# Minibinder design against an Iodobacter peptidylprolyl isomerase

The target is a peptidylprolyl isomerase from Iodobacter, possibly just one domain of the protein. Its site has a largely aromatic pocket (His30, Ile72, Phe81, Phe85, Phe106, His109), bordered by a loop around Asp62 and Thr65 and a short helix bearing Asp79 and Ala80.

Target sequence: MKILSFLLSLFILASCASTDTRPKQYLVSHIMCTTEQEANQALLRVQAAEPFEDVAKAMSTDPGTKNKGGRIAQWSAADAFSANFANEVKQLNIGQISAKPVKTEFGWHIVRVDAIQ

Starting binder, 72 residues: MSEELKEAFEDFLEIVKNMKEYSKFEIAVAAGRLKNALKRDISDEEVKEVTGMTPEEIYEKYGEYLKLADNQ

Here is the predicted structure of the unmutated complex.
């Protein structure tokens, strides 16, 4: 019977924790529109189960991402984005789409978080 | 941290080299990513090892593009 040695092994788990505090990295898609009204129309289409990627291709004014389903190519920490966009990204779960358009200096955005690492 | 900086710098250089293929939004994101990777707890010596340039040299050469991240 080696019950005493079993208790000693539990002590090891507490001392091996990594403290790497690298910021969360997000993979994000967006649909960018010139007006809030257009962004609300894009949101309604996505909420009606139209694929996000198809709505981005049809409605986004961001030429660099619209034909890629709205996908922003780089993984980024939230602070790579403007404050409003970053705050929205941090509040969304994986697969979740923003509940309202997000305003930036570039226009109005419907945002989806595609992955977090 | 050096992996984030390396990726951010390489992606930023690709965008600057091929700016006609990217929107102002994408350029601003890439600039913000690089600017913030440079602000992480990483020494100037490691920045030079990873990128071939000191932080000062990067800002001097690419400052115009890095300012796009400040307009948010």
């Amino acid at each position: 019977m080696k019950i005493l040695s079993f208790l000693l092994s539990l002590f090891i788990l507490a001392s091996c924790a990594s403290t790497d505090t690298r910021p969360k990295q997000y993979l994000v898609s967006h649909i960018m529109c010139t007006t809030e009204q257009e962004a609300n129309q894009a949101l309604l289409r996505v909420q009606a189960a139209e694929p996000f990627e198809d709505v981005a291709k049809a409605m986004s004014t961001d030429p660099g991402t619209k034909n890629k389903g709205g996908r922003i190519a780089q993984w980024s920490a939230a602070d790579a984005f403007s404050a409003n966009f970053a705050n929205e990204v941090k509040q969304l779960n994986i697969g979740q789409i923003s509940a309202k358009p997000v305003k930036t200096e570039f226009g109005w955005h419907i945002v989806r978080v595609d992955a977090i690492q | 941290m050096s992996e984030e900086l390396k990726e951010a710098f390489e992606d930023f250089l690709e965008i600057v080299k091929n700016m006609k293929e990217y929107s102002k939004f994408e350029i601003a994101v890439a600039a913000g990513r690089l600017k913030n990777a440079l602000k992480r707890d990483i020494s100037d010596e490691e920045v030079k090892e990873v990128t071939g340039m000191t932080p000062e040299e990067i800002y001097e050469k690419y400052g115009e593009y890095l300012k796009l991240a400040d307009n948010q």

The binder's second helix lies across the site, with its Phe25 in the pocket and its Asn36 and Arg40 meeting target Asp79. All structures and binding effects here are computed, so they are plausible estimates rather than measurements. Each mutant is built on the best design so far and compared with it.

## The second helix and its flanks

One would expect the p.Gly32Ala mutant to bind much more tightly than the starting design. Binder Gly32 only grazes target Ala80, whereas alanine rests its methyl group against it. Binder Phe25 also gains contact with target Phe81, and binder Gln72 hydrogen-bonds to the target Ala80 backbone. The methyl probably fills a small gap while steadying the helix. This replacement is carried forward.

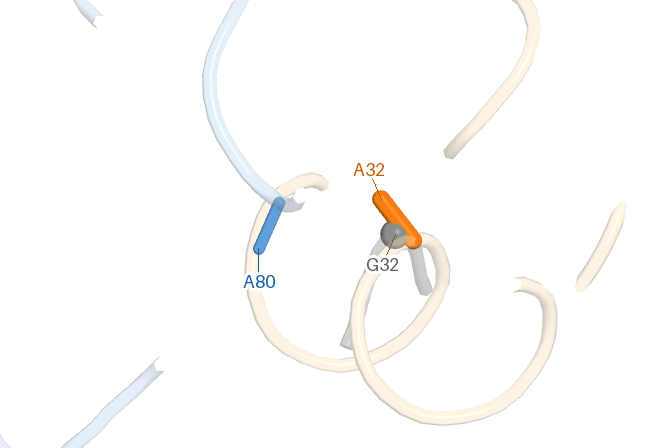
Binder p.Gly32Ala beside target Ala80, with the old side chain gray, the new one orange and target residues blue. Here and below, any dashes link polar atoms that lie close in one sampled model; only those that persist from model to model count as bonds in the text.

Per the model, p.Val29Ile, p.Arg33Leu, p.Arg40Trp and p.Asn71Glu together probably impair recognition severely. Binder Ile29 adds contact with target Ile72, but binder Leu33 trades a hydrogen bond to the target Trp75 backbone for packing against Ala80. Binder Trp40 finds no lasting partner, where arginine formed a salt bridge with target Asp79, and binder Glu71 stays peripheral. The lost polar bonds may outweigh the added packing, though no single replacement can be blamed.

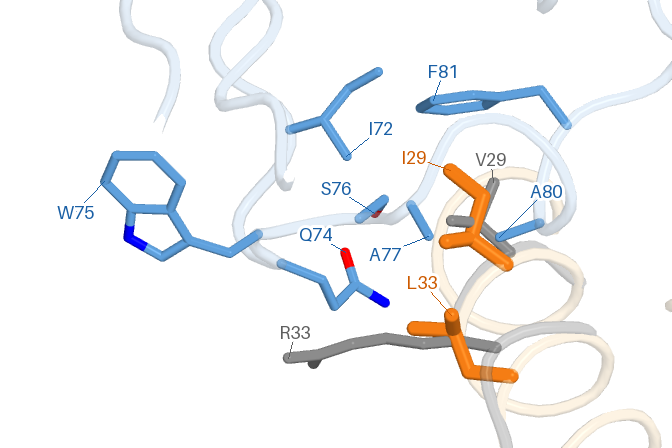
Binder p.Arg33Leu and p.Val29Ile with target Ile72, Trp75, Ser76, Ala80 and Phe81.

Once p.Glu4Leu, p.Ser23Ala, p.Glu26Ser and p.Ala28Arg are in the sequence, predicted affinity is much lower. The first three remove hydrogen bonds to the target: binder Glu4 to Gln25, binder Ser23 to Asp62, and binder Glu26 to Ala73 and Gln74. Binder Arg28 does lie against target Phe106, but the whole binder shifts and its Phe25 loses target Phe81. Those polar bonds may collectively help to position the helix.

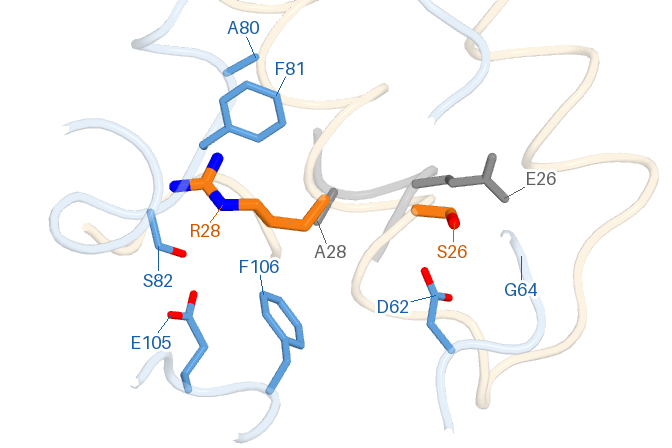
Binder p.Glu26Ser and p.Ala28Arg with target Asp62, Gly64, Phe81 and Phe106.

The mutant combining p.Glu3Asn, p.Ile15Tyr, p.Ser23Met and p.Asn71Asp is expected to bind far more weakly. In the best design so far, binder Glu3 pairs with target Arg22 and binder Ser23 with target Asp62, while binder Ile15 and Asn71 hardly reach the target. Asparagine lacks the charge for the first bond and methionine the hydroxyl for the second. The mutant has no reliable placement, so contacts cannot identify the cause.

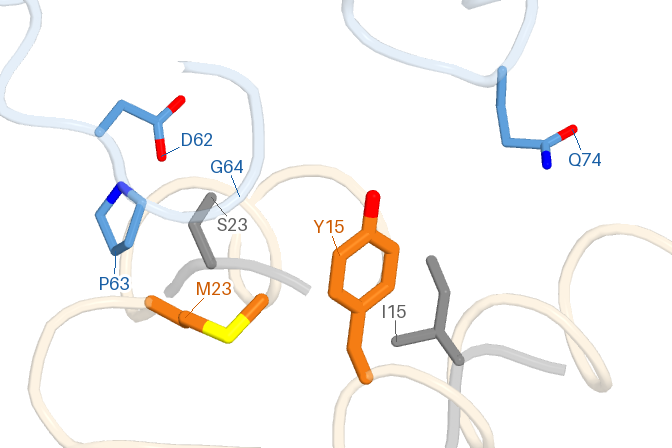
Binder p.Ser23Met and p.Ile15Tyr with target Asp62, Pro63, Gly64 and Gln74.

In the model, p.Ser23Leu, p.Glu26Arg, p.Arg40Glu and p.Asp41Glu probably do serious harm to recognition. No dependable complex emerges. Binder position 40 now carries the same charge as its former partner, target Asp79, and charge is also reversed at binder position 26, which lay against target Thr65. Either could contribute, as could leucine in place of the binder's Ser23 hydroxyl. Binder Asp41 had no stable contact to lose.

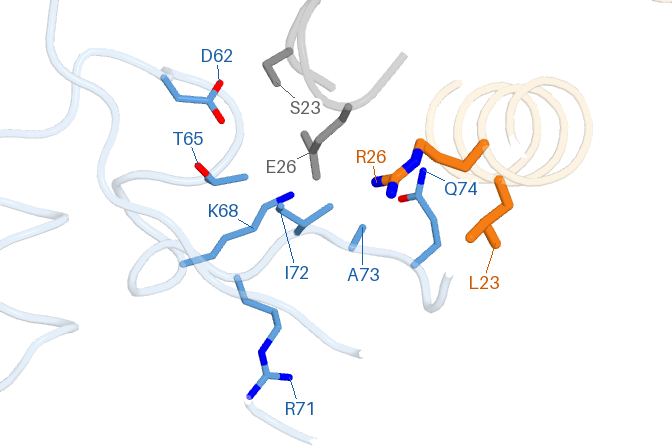
Binder p.Glu26Arg and p.Ser23Leu, laid onto the earlier design's pose, with target Asp62, Thr65, Ala73 and Gln74.

## The pocket and its rim

With p.Glu26Ser alone, computed affinity falls sharply. Binder Glu26 lies against target Thr65 and hydrogen-bonds to the backbone of target Ala73, whereas serine keeps no lasting contact. Neighbouring binder Tyr22 also loses target Ala73. Glutamate apparently has the length needed to carry a hydrogen-bond acceptor to this rim.

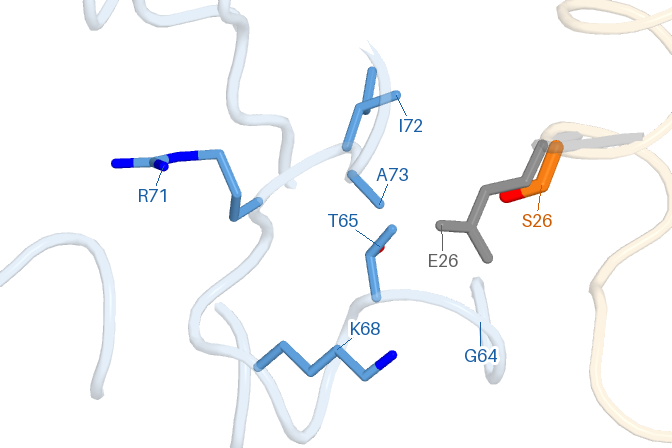
Binder p.Glu26Ser with target Gly64, Thr65, Ile72 and Ala73.

One would expect p.Arg33Ile to bind more weakly than the best design so far. Binder Ile33 keeps arginine's contact with target Ser76 and adds Ala80, but cannot hydrogen-bond to the target Trp75 backbone. Binder Glu4 also loses target Pro23 and Gln25, and binder Asn36 no longer packs against target Asp79. A branched, nonpolar side chain on this partly polar edge may disturb how the binder sits.

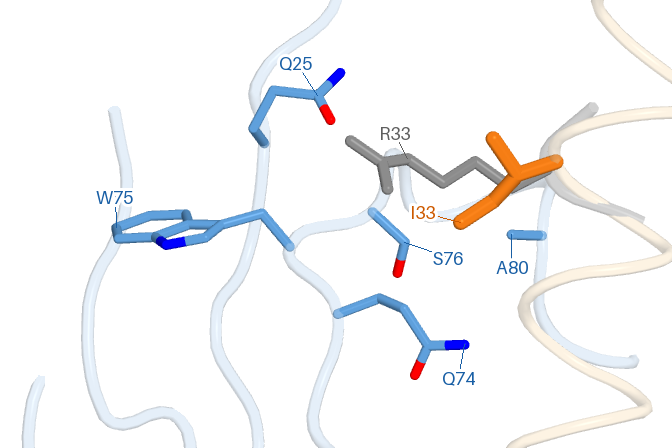
Binder p.Arg33Ile with target Gln25, Trp75, Ser76 and Ala80.

According to the model, p.Phe25Ala probably impairs recognition profoundly. The ring of binder Phe25 nestles among target His30, Ile72, Phe81, Phe85, Phe106 and His109. With only a methyl group there, the binder cannot be placed with any certainty. The ring very likely anchors the interface by burying nonpolar surface in the pocket.

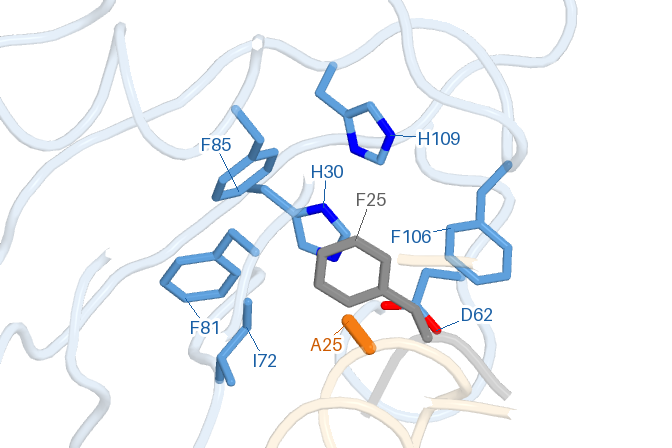
Binder p.Phe25Ala with target His30, Ile72, Phe81, Phe85, Phe106 and His109.

After p.Asp11Ser, p.Ser23Ile, p.Ala28Phe and p.Asn71Tyr, affinity is predicted to be much lower. Before the change, binder Asp11 rests on target Gln74, binder Ser23 bonds to target Asp62, and binder Ala28 and Asn71 skim target Phe106 and Glu105, respectively. The larger side chains might crowd the rim, but the mutant gives no trustworthy arrangement in which to check this.

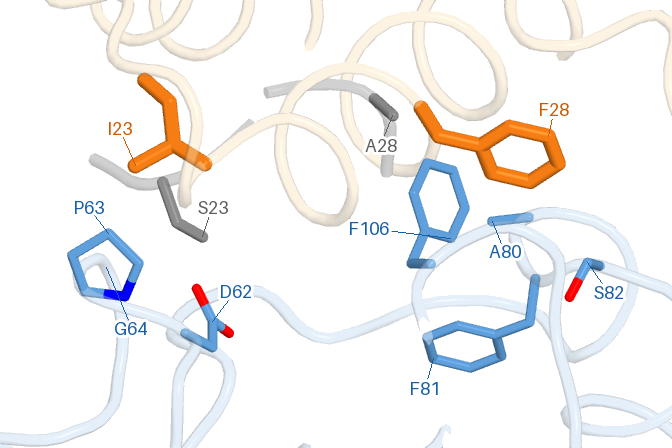
Binder p.Ser23Ile and p.Ala28Phe with target Asp62, Pro63, Gly64 and Phe106.

A mutant with p.Glu26Asp and p.Ala30Val is expected to bind much less tightly. Binder Asp26 loses glutamate's contacts with target Thr65, Ala73 and Gln74, and its negative charge sits near that of target Asp62. Binder Val30, like alanine, only brushes target Gln74. Valine's share is unknown, but the result fits the serine mutant in suggesting that position 26 needs reach, which charge alone cannot supply.

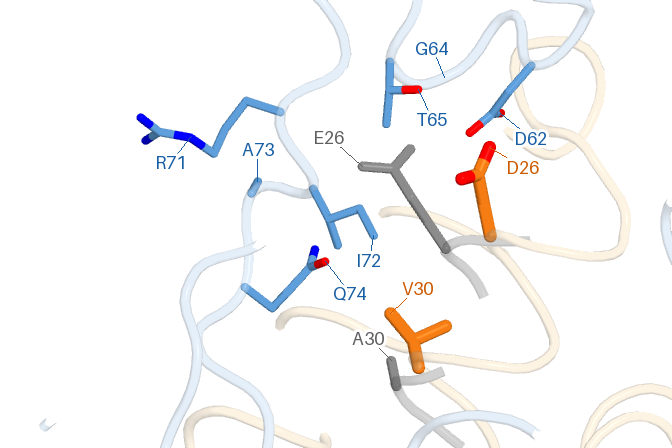
Binder p.Glu26Asp and p.Ala30Val with target Asp62, Thr65, Ala73 and Gln74.

Per the model, p.Glu21Gln with p.Arg33Ser probably enhances recognition. Binder Gln21 hydrogen-bonds through its backbone to target Lys68, which glutamate scarcely reached. Binder Ser33 gives up the bond to target Trp75 and only skims target Ser76 and Ala80. That bond thus seems dispensable here, and a small polar residue may suit this edge better than isoleucine. The credit cannot be divided, and both replacements are carried forward.

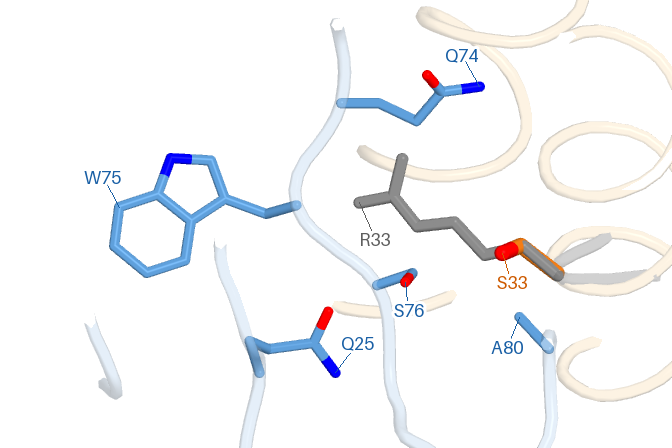
Binder p.Arg33Ser with target Gln25, Trp75, Ser76 and Ala80.

Once p.Phe25His and p.Gln72Asn are introduced, modelled affinity drops steeply. The binder has no convincing position on the target. Histidine keeps a ring at binder position 25, but a smaller, more polar one that probably suits the pocket poorly. Shortening binder Gln72 may also cost its contacts with target Ala80 and Ser82, so the two effects cannot be separated.

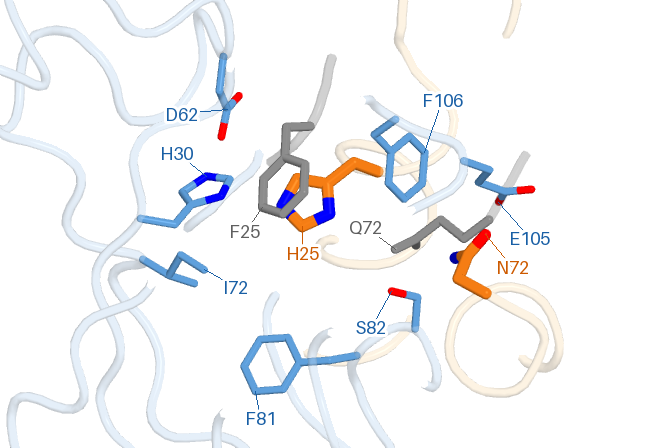
Binder p.Phe25His and p.Gln72Asn with target His30, Ile72, Phe81, Ser82 and Phe106.

One would expect p.Gln21Lys with p.Ala32Gly to bind far more weakly than the best design so far. Binder Lys21 loses the backbone bond to target Lys68, perhaps because like charges repel. Binder Gly32 gives up the close fit to target Ala80, and binder Glu26 loses its bond to target Ala73. The earlier single replacement at position 32 suggests that the missing methyl accounts for at least part of the loss.

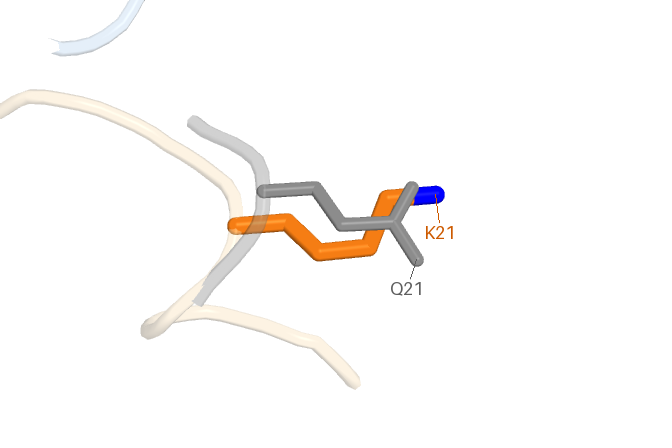
Binder p.Gln21Lys, with no target residue near enough to be drawn.

## The target's Asp62 and Arg22 loops

The model suggests that p.Ser23Gly leaves recognition essentially intact. Binder Ser23 loses its hydrogen bond to target Asp62, and glycine makes only glancing contact with target Asp62 and Gly64. Binder Gln72 also loses its bond to target Ala80. Neither bond appears essential, possibly because water can stand in for them. The best design so far keeps its serine.

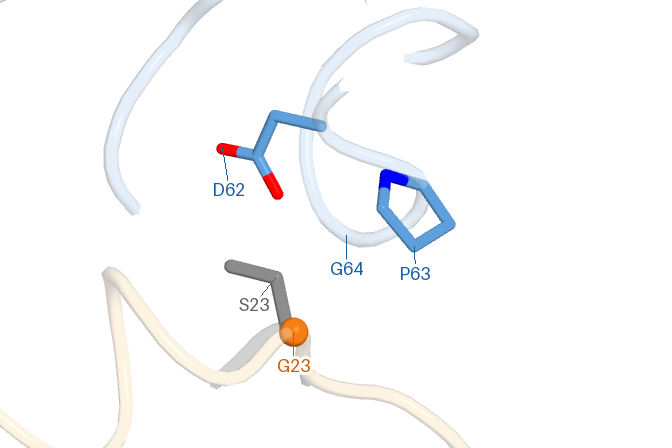
Binder p.Ser23Gly with target Asp62, Pro63 and Gly64.

With p.Glu7Asp in the sequence, predicted affinity is about unchanged. Binder Glu7, in the first helix, forms a salt bridge with target Arg22 that the shorter aspartate does not maintain. This peripheral ion pair probably adds little, and the replacement is not kept.

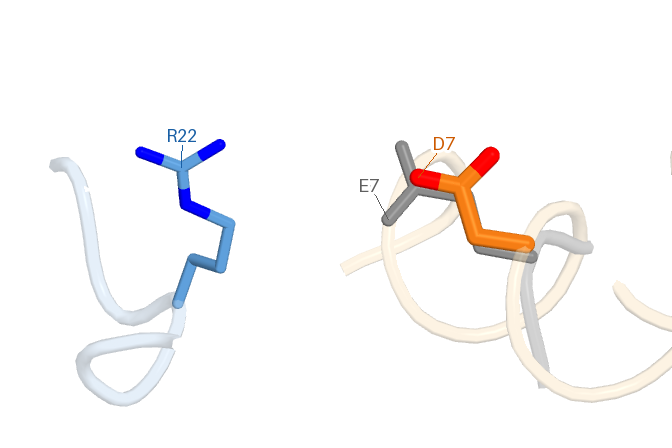
Binder p.Glu7Asp with target Arg22.

The mutant carrying p.Met1Ser, p.Ser2Ile, p.Asp11Ala and p.Ser23Gly is expected to bind more tightly. Binder Ser1 lies against target Asp20 and Arg22 and hydrogen-bonds to Asp20 through its backbone, where methionine had no stable partner. Binder Ile2 just reaches target Asp20, binder Ala11 loosens the contact with target Gln74, and binder Gly23 again forgoes the bond to target Asp62. Since p.Ser23Gly alone changes little, the gain probably involves the others, perhaps through the new N-terminal contacts. All four replacements are carried forward.

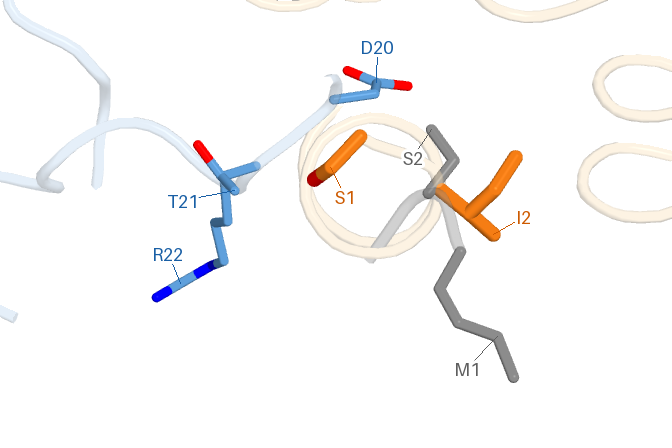
Binder p.Met1Ser and p.Ser2Ile, with the old binder laid onto the new pose, beside target Asp20, Thr21 and Arg22.

## The whole interface

This last mutant is the best design overall, with a confidently modelled interface and much tighter predicted binding than the start. It carries p.Met1Ser, p.Ser2Ile, p.Asp11Ala, p.Glu21Gln, p.Ser23Gly, p.Gly32Ala and p.Arg33Ser.

Final binder: SIEELKEAFEAFLEIVKNMKQYGKFEIAVAAASLKNALKRDISDEEVKEVTGMTPEEIYEKYGEYLKLADNQ

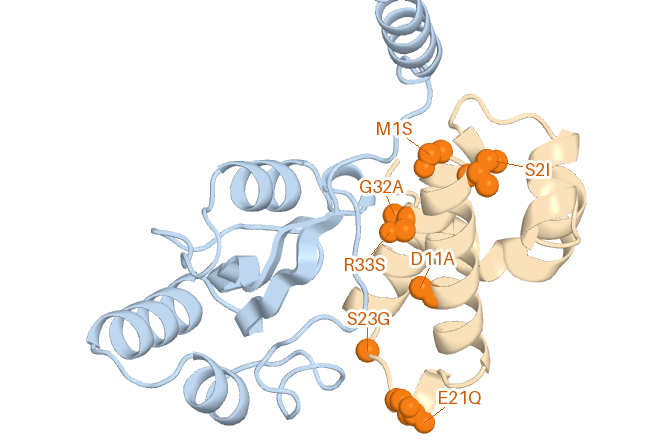
The final complex, with the target pale blue, the binder pale orange and side chains that differ from the start as orange spheres.

The predictions favor a binder built around three positions: a large nonpolar ring, Phe25, in the target's pocket; a long hydrogen-bond acceptor, Glu26, reaching target Thr65 and Ala73; and a small methyl group, Ala32, against target Ala80. Binder Ala28 and Val29 add packing on target Phe106 and Phe81, while binder Asn36 and Arg40 complement target Asp79, though none of these is tested alone.

At the edges, the favored designs have binder Gln21, a small polar residue at 33, serine or glycine at 23, and Ser1 near target Asp20. The gains at these edges come only from combined replacements. The binder's Ser23 hydrogen bond and Glu7 salt bridge each appear optional.

The predictions argue against shrinking binder Phe25, shortening Glu26, returning to glycine at 32 or placing isoleucine at 33. Bulky residues at binder positions 23 and 28, and loss of the positive charge at 40, also warrant caution, although they occur only alongside other changes.